Target, a DUF3116 family protein from Brevibacillus: MSLDYFDQIIKRLSREDLTVLEILRDRQATLAKSSMSMDKLQHESEMSRALLRKTVYRLNANYFIESEANNRNQSYFLTSYGDQALTKIKEIEGGI

Starting antibody Fv: VH: EVQLVESGGGLVQPGGSLRLSCAASGFDFDDYRIHWVRQAPGKGLEWVGWIDPSSGDTDYADSVKGRFTISADTSKNTAYLQMNSLRAEDTAVYYCARMYYDDSYWGQGTLVTVSS VL: DIQMTQSPSSLSASVGDRVTITCRASQDVSYLLAWYQQKPGKAPKLLIYSASSLASGVPSRFSGSGSGTDFTLTISSLQPEDFATYYCQQSWDSPYTFGQGTKVEIK

A model of the two together, with the target as the first chain:
């Protein structure tokens, strides 16, 4: 493959995608045991529930976050791919 | 351009009611929480409550719980603050705001005066 | 409810001065702390989000620091347009309480 699939996908991340990734990283939600619930993510992002649901669905489908379900709550944590995506975007924004 | 415009403020007697409107434009209204914040004359900011326009979920400060109701009409891109059983201490400029993770947009405020 | 206490309540300063305002939360709010500037007759304006991140269009003389319970807003070189009242606000838990405000006046 002549194109870097990962680089193409990270360029498609929206502001809302980056907000969720930043929250998860800053909260160190990088393992199932440290995952963040939908309620906490909504609280910190100030997104509506509908927008947040679409955002986490999109991020999960691209494996930038992963879900951890329990009996009553859906929660999410940052994968190594999500961490790499955020790092690459920050380097692009912070670099010249 | 994101804009929020409050209206409906005025003079009302204690025990009375008033409905404020927050007309929004320049963004997808049902994508963000809308907050109400008030400021009594010469005083600081006091958070009143929020609404999630997508779900209808709300929350309120204890000082207004049971007396104030926040609602939204997504077809009109408008949030409302219904204020009942008004007291003198409810006298304030009322702002609506879209508070997002890394930005915020506020209206100009509307004055509510509760006086006999 | 989480109480937010600002210090000082007011201060007088000259153009060019370094100004420091503190905000203390009654419980851990992590980094979910914002700073607002408000001028008389105007709505508040976001300066700092997430304790230390500068909002778009805000001059770099403004900076924020801290996490948990103790937060600081710093203006490195006060300008004439910076005379205003400053508020911290926590967004960790509802109700989203503000500090009582700090008025910065010209000396």
């Amino acid at each position: 493959m002549s194109l870097d699939y990962f680089d193409q996908i990270i360029k498609r991340l929206s502001r809302e995608d980056l907000t969720v990734l930043e929250i998860l990283r800053d909260r160190q939600a990088t393992l199932a045991k440290s995952s963040m619930s939908m309620d906490k993510l909504q609280h910190e992002s100030e997104m509506s529930r509908a927008l947040l649901r679409k955002t986490v669905y999109r991020l999960n489908a691209n494996y930038f976050i992963e879900s951890e379900a329990n009996n009553r709550n859906q929660s999410y944590f940052l994968t190594s791919y999500g961490d790499q995506a955020l790092t690459k975007i920050k380097e692009i924004e912070g670099g010249i | 351009e994101v804009q929020l415009v409050e209206s409906g403020g005025g003079l009302v007697q204690p025990g009375g009611s008033l409905r404020l409107s927050c007309a929004a434009s320049g963004f997808d209204f049902d994508d963000y929480r809308i907050h109400w914040v008030r400021q009594a004359p010469g005083k600081g900011l006091e958070w009143v409550g929020w609404i999630d326009p997508s779900s209808g979920d709300t929350d309120y400060a204890d000082s207004v719980k049971g007396r104030f109701t926040i609602s939204a009409d997504t077809s009109k891109n408008t949030a409302y603050l219904q204020m009942n059983s008004l007291r003198a201490e409810d006298t304030a400029v009322y702002y609506c705001a879209r508070m997002y993770y890394d930005d915020s947009y506020w209206g100009q405020g509307t004055l509510v005066t509760v006086s006999s | 409810d989480i109480q937010m206490t600002q210090s000082p309540s007011s201060l007088s300063a000259s153009v060019g001065d370094r100004v420091t305002i503190t905000c203390r939360a009654s419980q851990d709010v992590s980094y979910l702390l914002a700073w607002y500037q408000q001028k008389p007759g105007k709505a508040p304006k976001l300066l700092i989000y997430s304790a230390s991140s500068l909002a778009s269009g805000v001059p770099s003389r403004f900076s924020g620091s801290g996490s948990g319970t103790d937060f600081t807003l710093t203006i490195s070189s006060l300008q004439p347009e910076d005379f205003a009242t400053y508020y911290c606000q926590q967004s960790w838990d509802s109700p989203y309480t503000f500090g009582q405000g700090t008025k910065v006046e010209i000396k």

The site ran across the target's helical residues from Arg15 to Arg27 and a second stretch from Gln42 to Leu51, where the Glu46–Ser48 loop joins two helices. Heavy-chain CDR-H1 and CDR-H2 lay along that loop, CDR-H3 reached toward Arg15 and Thr19, and the light chain met Asp26, Arg27, His43 and Glu44. Numbering is sequential along each chain and follows no antibody scheme. All structures and outcomes were computed predictions, and none was measured.

## Variant 1: heavy-chain D31E and Y32F

In CDR-H1, Asp31 hydrogen-bonded through its backbone to target Ser48 and rested against Leu51, while Tyr32 only grazed target Glu16, Glu46 and Ser48. With D31E and Y32F, the modelled complex seemed far more loosely bound, and the starting design was kept.

No reliable pose emerged. Lengthening an acid and removing a hydroxyl look conservative, and the starting contacts did not explain the loss or identify the edit responsible.

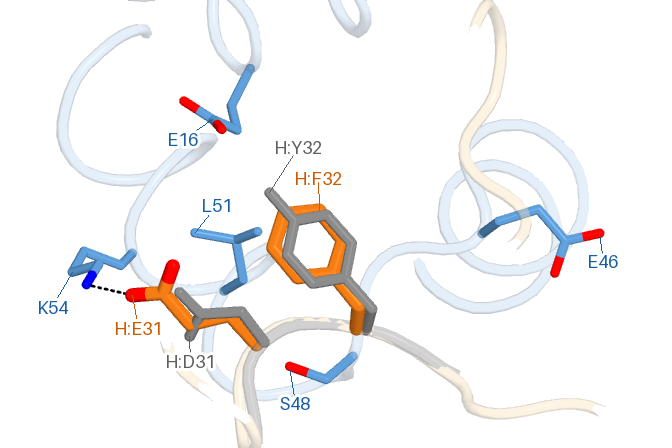
Heavy-chain D31E and Y32F near target Glu16, Glu46, Ser48 and Leu51, with old side chains gray, new ones orange and target residues blue. Throughout, dashed lines are the polar contacts of just the one model drawn; the text follows the consensus of the predictions, so the two can differ.

## Variant 2: heavy-chain R33E

Arg33 of CDR-H1 held target Glu46 through a salt bridge, packing and a hydrogen bond between backbones. The predicted outcome of R33E was a large loss of binding, and the edit was dropped.

The antibody could not be placed with confidence. Reversing the charge probably turned attraction to Glu46 into repulsion.

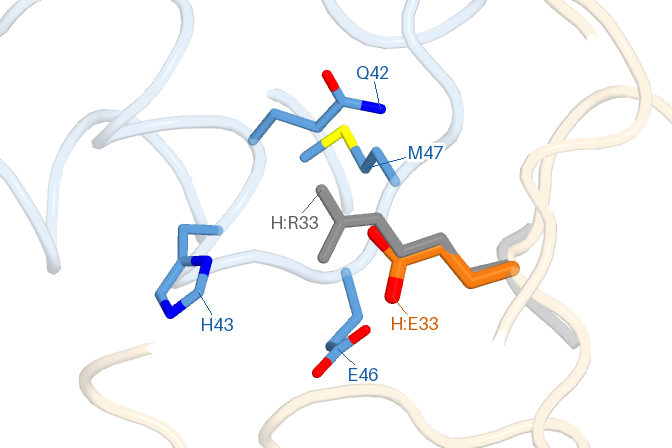
Heavy-chain R33E overlaid on the earlier design's pose, with target Gln42, His43, Glu46 and Met47.

## Variant 3: heavy-chain Y100T, light-chain L32V and W92Y

Heavy-chain Tyr100 in CDR-H3 lay against target Arg15, Thr19, Ser45 and Met47 and hydrogen-bonded to Thr19. Light-chain Leu32 in CDR-L1 touched target Glu44, while Trp92 in CDR-L3 leaned on Arg27 and bonded through its backbone to His43. Against the starting design, the advantage in predicted binding went to the variant, and all three edits were carried forward.

Thr100 only brushed the target, Val32 still met Glu44, and Tyr92 kept the His43 bond but left Arg27. Heavy-chain Tyr101 traded a backbone bond to target Ser45 for contact with Glu22 and a hydrogen bond to Asp26. Heavy-chain Tyr32 settled against target Met47, and heavy-chain Arg98 no longer sat near the like-charged target Arg15. Smaller side chains may have let the loops seat better, though no single edit could be credited.

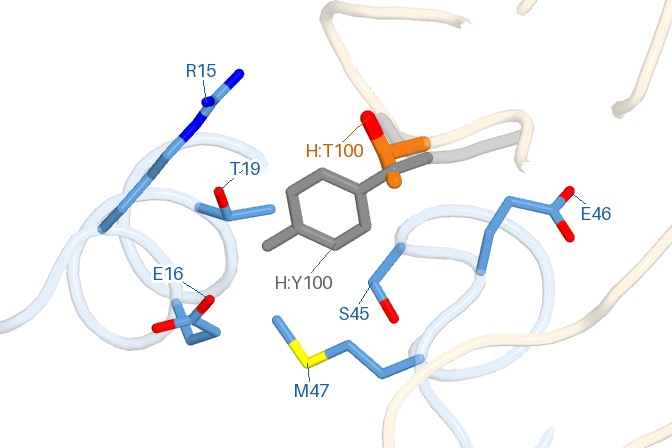
Heavy-chain Y100T with target Arg15, Thr19, Ser45, Glu46 and Met47.

## Variant 4: heavy-chain D102V and light-chain Y92F

Asp102 in CDR-H3 formed a salt bridge with target Arg15, and the light-chain Tyr92 backbone bonded to target His43. With D102V and Y92F, the predicted complex seemed about as tightly bound as the best design so far. Neither edit was kept.

Both new residues made only glancing contact, and heavy-chain Asp30 and Asp31 each lost a backbone bond to target Ser48. Heavy-chain Asp103, also paired with Arg15, may have covered for the missing charge.

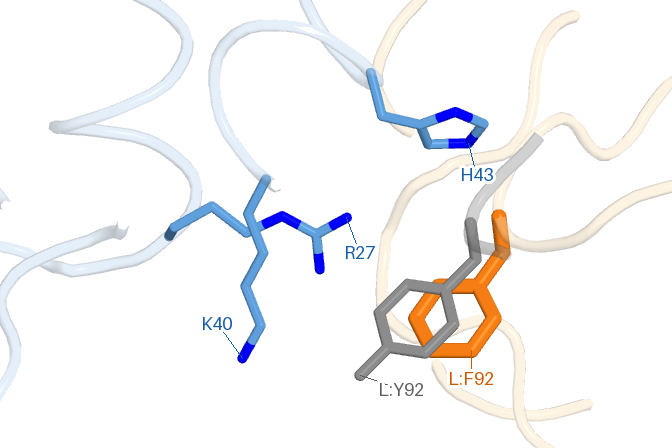
Light-chain Y92F with target Arg27, Lys40 and His43.

## Variant 5: heavy-chain R33T and light-chain Y96F

Heavy-chain Arg33 now touched target Gln42 as well as Glu46. Tyr96 in CDR-L3 lay against target His43 and Glu46 and hydrogen-bonded to both. The computed result of R33T with Y96F was a large loss of binding, and both were discarded.

No dependable pose was found. Both edits removed polar groups that served Glu46, which may have left its carboxylate short of partners.

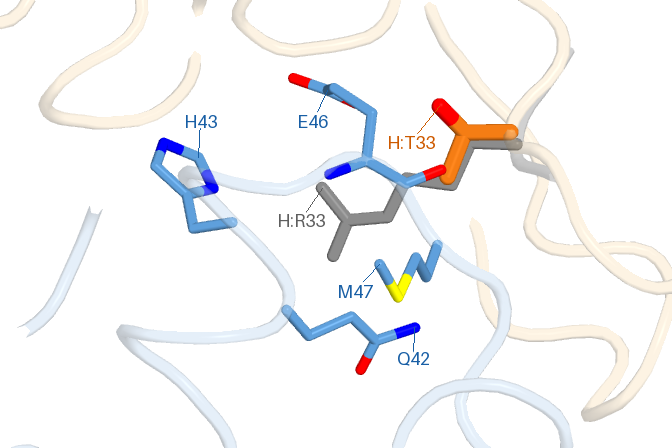
Heavy-chain R33T overlaid on the earlier design's pose, with target Gln42, His43, Glu46 and Met47.

## Variant 6: heavy-chain D52R and light-chain Y31I

Asp52 in CDR-H2 sat against target Ser48 and hydrogen-bonded to Gln42 and the Arg49 backbone. Tyr31 in CDR-L1 only skimmed target Asp26 and Arg27. On predicted binding, the best design so far held a wide advantage over D52R with Y31I and stayed in place.

The variant's placement was uncertain. A long, positive arginine probably could not reproduce the short aspartate's hydrogen bonds, although Y31I may also have contributed.

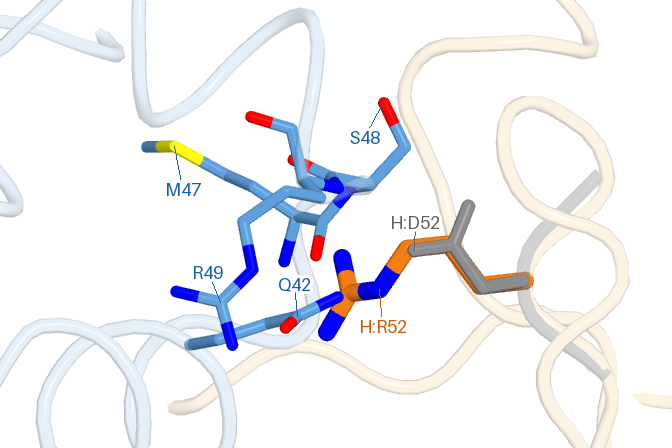
Heavy-chain D52R overlaid on the earlier design's pose, with target Gln42, Met47, Ser48 and Arg49.

## Variant 7: heavy-chain D31N and D103Y, light-chain Y49K

Heavy-chain Asp31 met target Ser48 and Leu51, and Asp103 in CDR-H3 paired with target Arg15. Light-chain framework Tyr49 lightly touched target Glu22. With the three edits, the modelled complex seemed about as tightly bound, and none was carried forward.

Asn31 kept the backbone pairing with Ser48 and the Leu51 contact, neither of which needs a charge. Tyr103 had no steady partner, Lys49 grazed target Glu44 and Glu46, and light-chain Ser50 gained a hydrogen bond to target Arg27. Together with variant 4, this suggested that one CDR-H3 acid might suffice for Arg15.

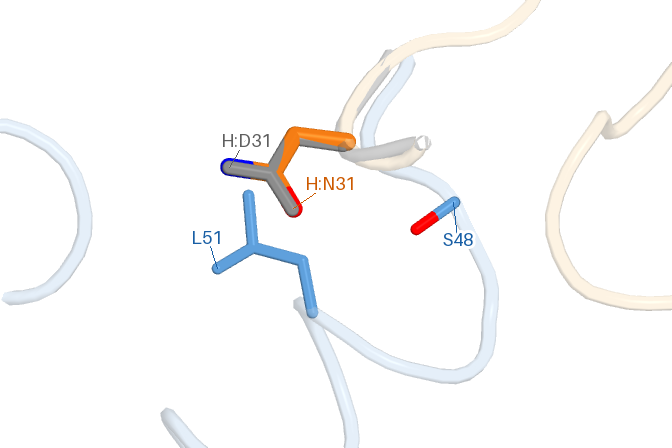
Heavy-chain D31N with target Ser48 and Leu51.

## Variant 8: heavy-chain D28T and M99P

Asp28 in CDR-H1 had no lasting target contact, and Met99 in CDR-H3 just reached target Glu46. The predicted outcome of D28T with M99P was a gain in binding, and both edits were kept.

Pro99 packed against Glu46, while Thr28 still had no steady partner. Light-chain Ser50 bonded to target Arg27 and light-chain Tyr92 met Lys40, though heavy-chain Arg33 lost its packing against Glu46. Proline may have stiffened CDR-H3 in a useful shape, but its effect was not separated from that of D28T.

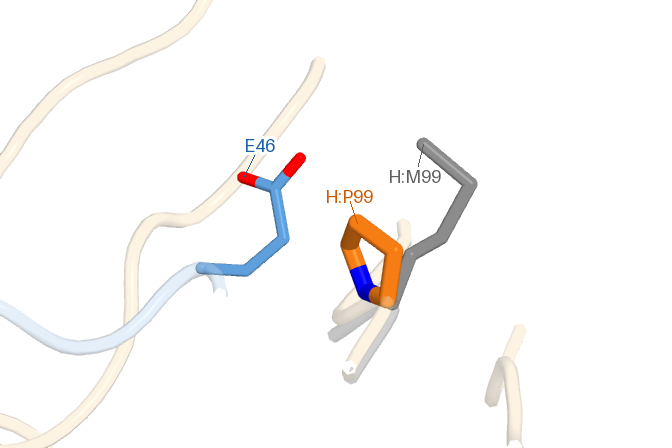
Heavy-chain M99P with target Glu46.

## Variant 9: heavy-chain T100N and light-chain Y49W

Heavy-chain Thr100 brushed target Glu44, Ser45 and Glu46, and light-chain Tyr49 brushed Glu22. Between this variant and the best design so far, predicted binding strongly favored the latter, so both edits were dropped.

There was no trustworthy pose, and such faint original contacts did not explain the loss. Crowding by the larger side chains was one possibility.

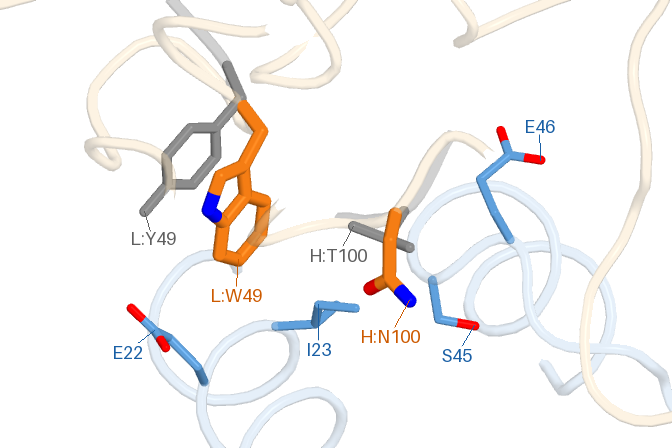
Heavy-chain T100N and light-chain Y49W with target Glu22, Ile23, Ser45 and Glu46.

## Variant 10: light-chain Y31R

Tyr31 in CDR-L1 made only marginal contact with target Arg27. With Y31R, the computed complex seemed more tightly bound, and the variant became the best design so far.

Arg31 sat close to Arg27, a like-charge pairing that did not account for the gain. Longer-range attraction to target acids such as Asp26 and Glu44 might have helped, but no salt bridge appeared.

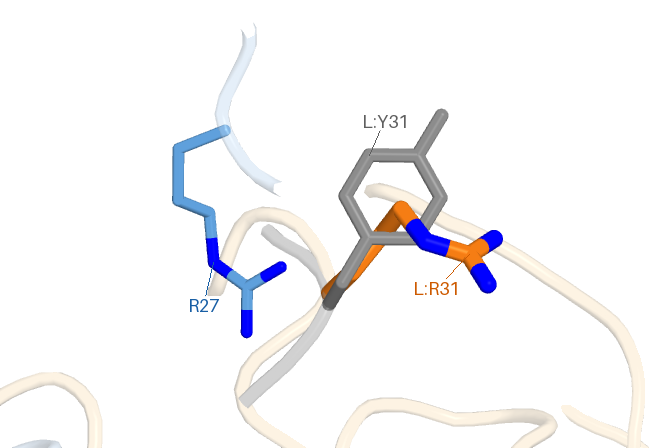
Light-chain Y31R with target Arg27.

## Variant 11: heavy-chain Y101D

Tyr101 in CDR-H3 lay across target Thr19, Glu22 and Ile23 and hydrogen-bonded to Asp26. The expected outcome of Y101D was a large loss of binding, and tyrosine was retained.

Asp101 formed a salt bridge with target Arg15 and a hydrogen bond to Thr19, while heavy-chain Tyr32 came off target Met47. The new polar contacts apparently could not replace an aromatic ring covering the helix face.

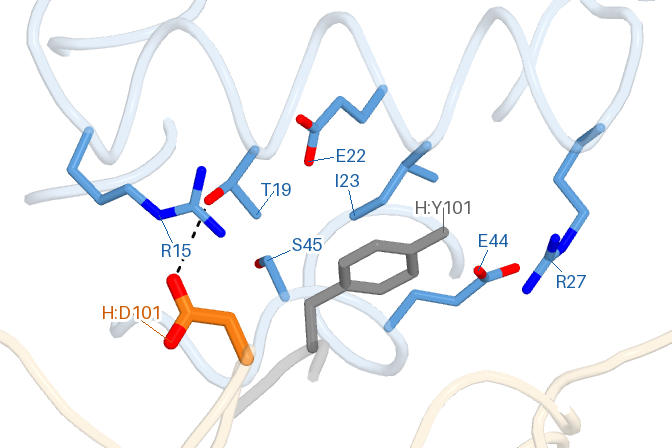
Heavy-chain Y101D with target Arg15, Thr19, Glu22 and Ile23.

## Variant 12: heavy-chain D31V, Y32K and Y101N

Asp31 met target Ser48 and Leu51. Tyr32 now hydrogen-bonded to target Glu16 and rested on Met47 and Leu51, and Tyr101 covered the helix around Ile23. In predicted binding, the advantage lay heavily with the best design so far, and the edits were discarded.

No confident arrangement emerged. Replacing both rings with polar side chains probably cost nonpolar packing, consistent with variant 11, but the three effects could not be separated.

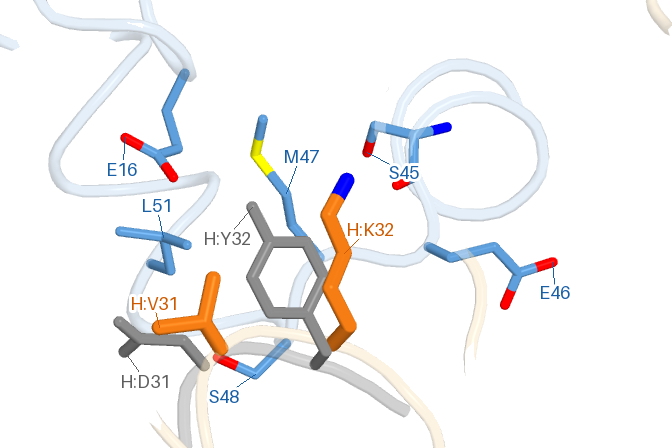
Heavy-chain Y32K and D31V overlaid on the earlier design's pose, with target Glu16, Met47, Ser48 and Leu51.

## Variant 13: light-chain Y96V

Tyr96 in CDR-L3 pressed against target His43 and hydrogen-bonded to it and to Glu46. With Y96V, the modelled complex seemed more loosely bound, and the edit was not kept.

Val96 made no consistent target contact. Valine has no hydroxyl and was probably too short to reach either partner.

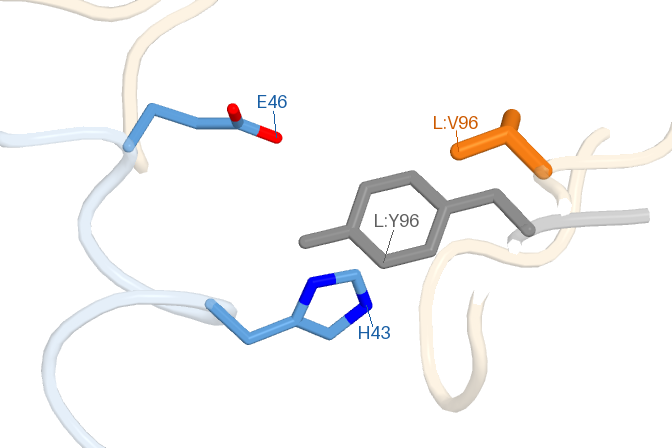
Light-chain Y96V with target His43 and Glu46.

## Variant 14: heavy-chain R33G

By now Arg33 hydrogen-bonded to target Gln42 and His43 and paired backbones with Glu46, without its earlier salt bridge. The predicted outcome of R33G was a loss of binding, and arginine stayed.

Gly33 scarcely touched Glu46, which also lost its hydrogen bonds from heavy-chain His35 and light-chain Tyr96. Arginine therefore seemed to support a wider polar network. The loss was milder than with R33E, as might be expected without added repulsion, although the parent designs differed.

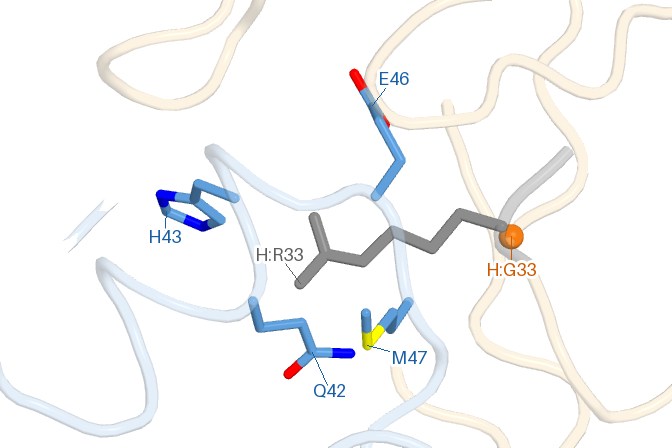
Heavy-chain R33G with target Gln42, His43, Glu46 and Met47.

## Variant 15: heavy-chain D52N and Y101F, light-chain Y96H

Heavy-chain Asp52 hydrogen-bonded to target Gln42 and the Arg49 backbone, heavy-chain Tyr101 to Asp26, and light-chain Tyr96 to His43 and Glu46. The comparison of predicted binding went by a wide margin to the best design so far, and the edits were dropped.

The variant had no reliable pose. Each edit roughly preserved shape but altered hydrogen bonding, suggesting that shape alone was insufficient at one or more of these positions.

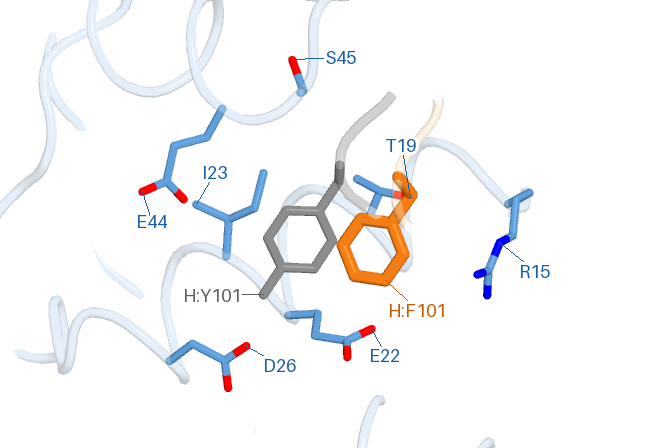
Heavy-chain Y101F overlaid on the earlier design's pose, with target Thr19, Glu22, Ile23 and Asp26.

## The best design and what the target wants

Variant 10 was the overall best, with far better predicted binding than the start. It carried heavy-chain D28T, M99P and Y100T and light-chain Y31R, L32V and W92Y.

Final design: VH: EVQLVESGGGLVQPGGSLRLSCAASGFTFDDYRIHWVRQAPGKGLEWVGWIDPSSGDTDYADSVKGRFTISADTSKNTAYLQMNSLRAEDTAVYYCARPTYDDSYWGQGTLVTVSS VL: DIQMTQSPSSLSASVGDRVTITCRASQDVSRVLAWYQQKPGKAPKLLIYSASSLASGVPSRFSGSGSGTDFTLTISSLQPEDFATYYCQQSYDSPYTFGQGTKVEIK

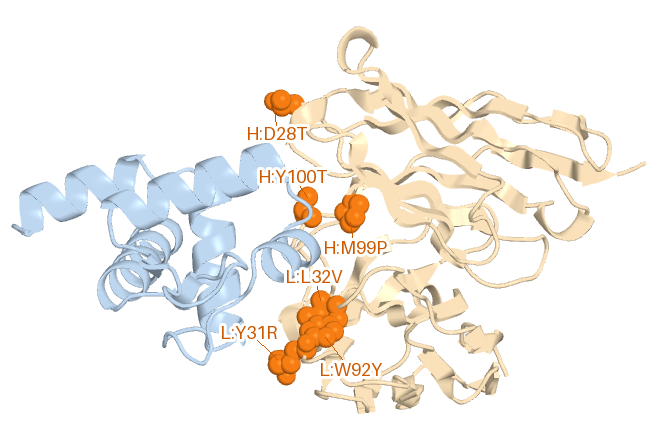
The whole final complex, with the target pale blue, the binder pale orange and side chains that differ from the start as orange spheres.

The predictions favored a polar network around target Gln42, His43 and Glu46, supplied by a long hydrogen-bond donor at heavy-chain Arg33 and a hydroxyl-bearing ring at light-chain Tyr96. They also favored an aromatic heavy-chain Tyr101 lying on the target helix and reaching Asp26. Single edits supported these three positions. Evidence for heavy-chain Tyr32 over target Met47 and Leu51, and for the short acid heavy-chain Asp52 beside the target loop, came only from combined edits.

Around that core, the predictions favored arginine at light-chain 31 and, within groups of edits, compact residues at heavy-chain 99 and 100 and smaller ones at light-chain 32 and 92. They tolerated losing either CDR-H3 acid facing target Arg15, though losing both was untested. They disfavored acids at heavy-chain 33 or 101, removing the side chain at heavy-chain 33, and shortening light-chain 96 to valine.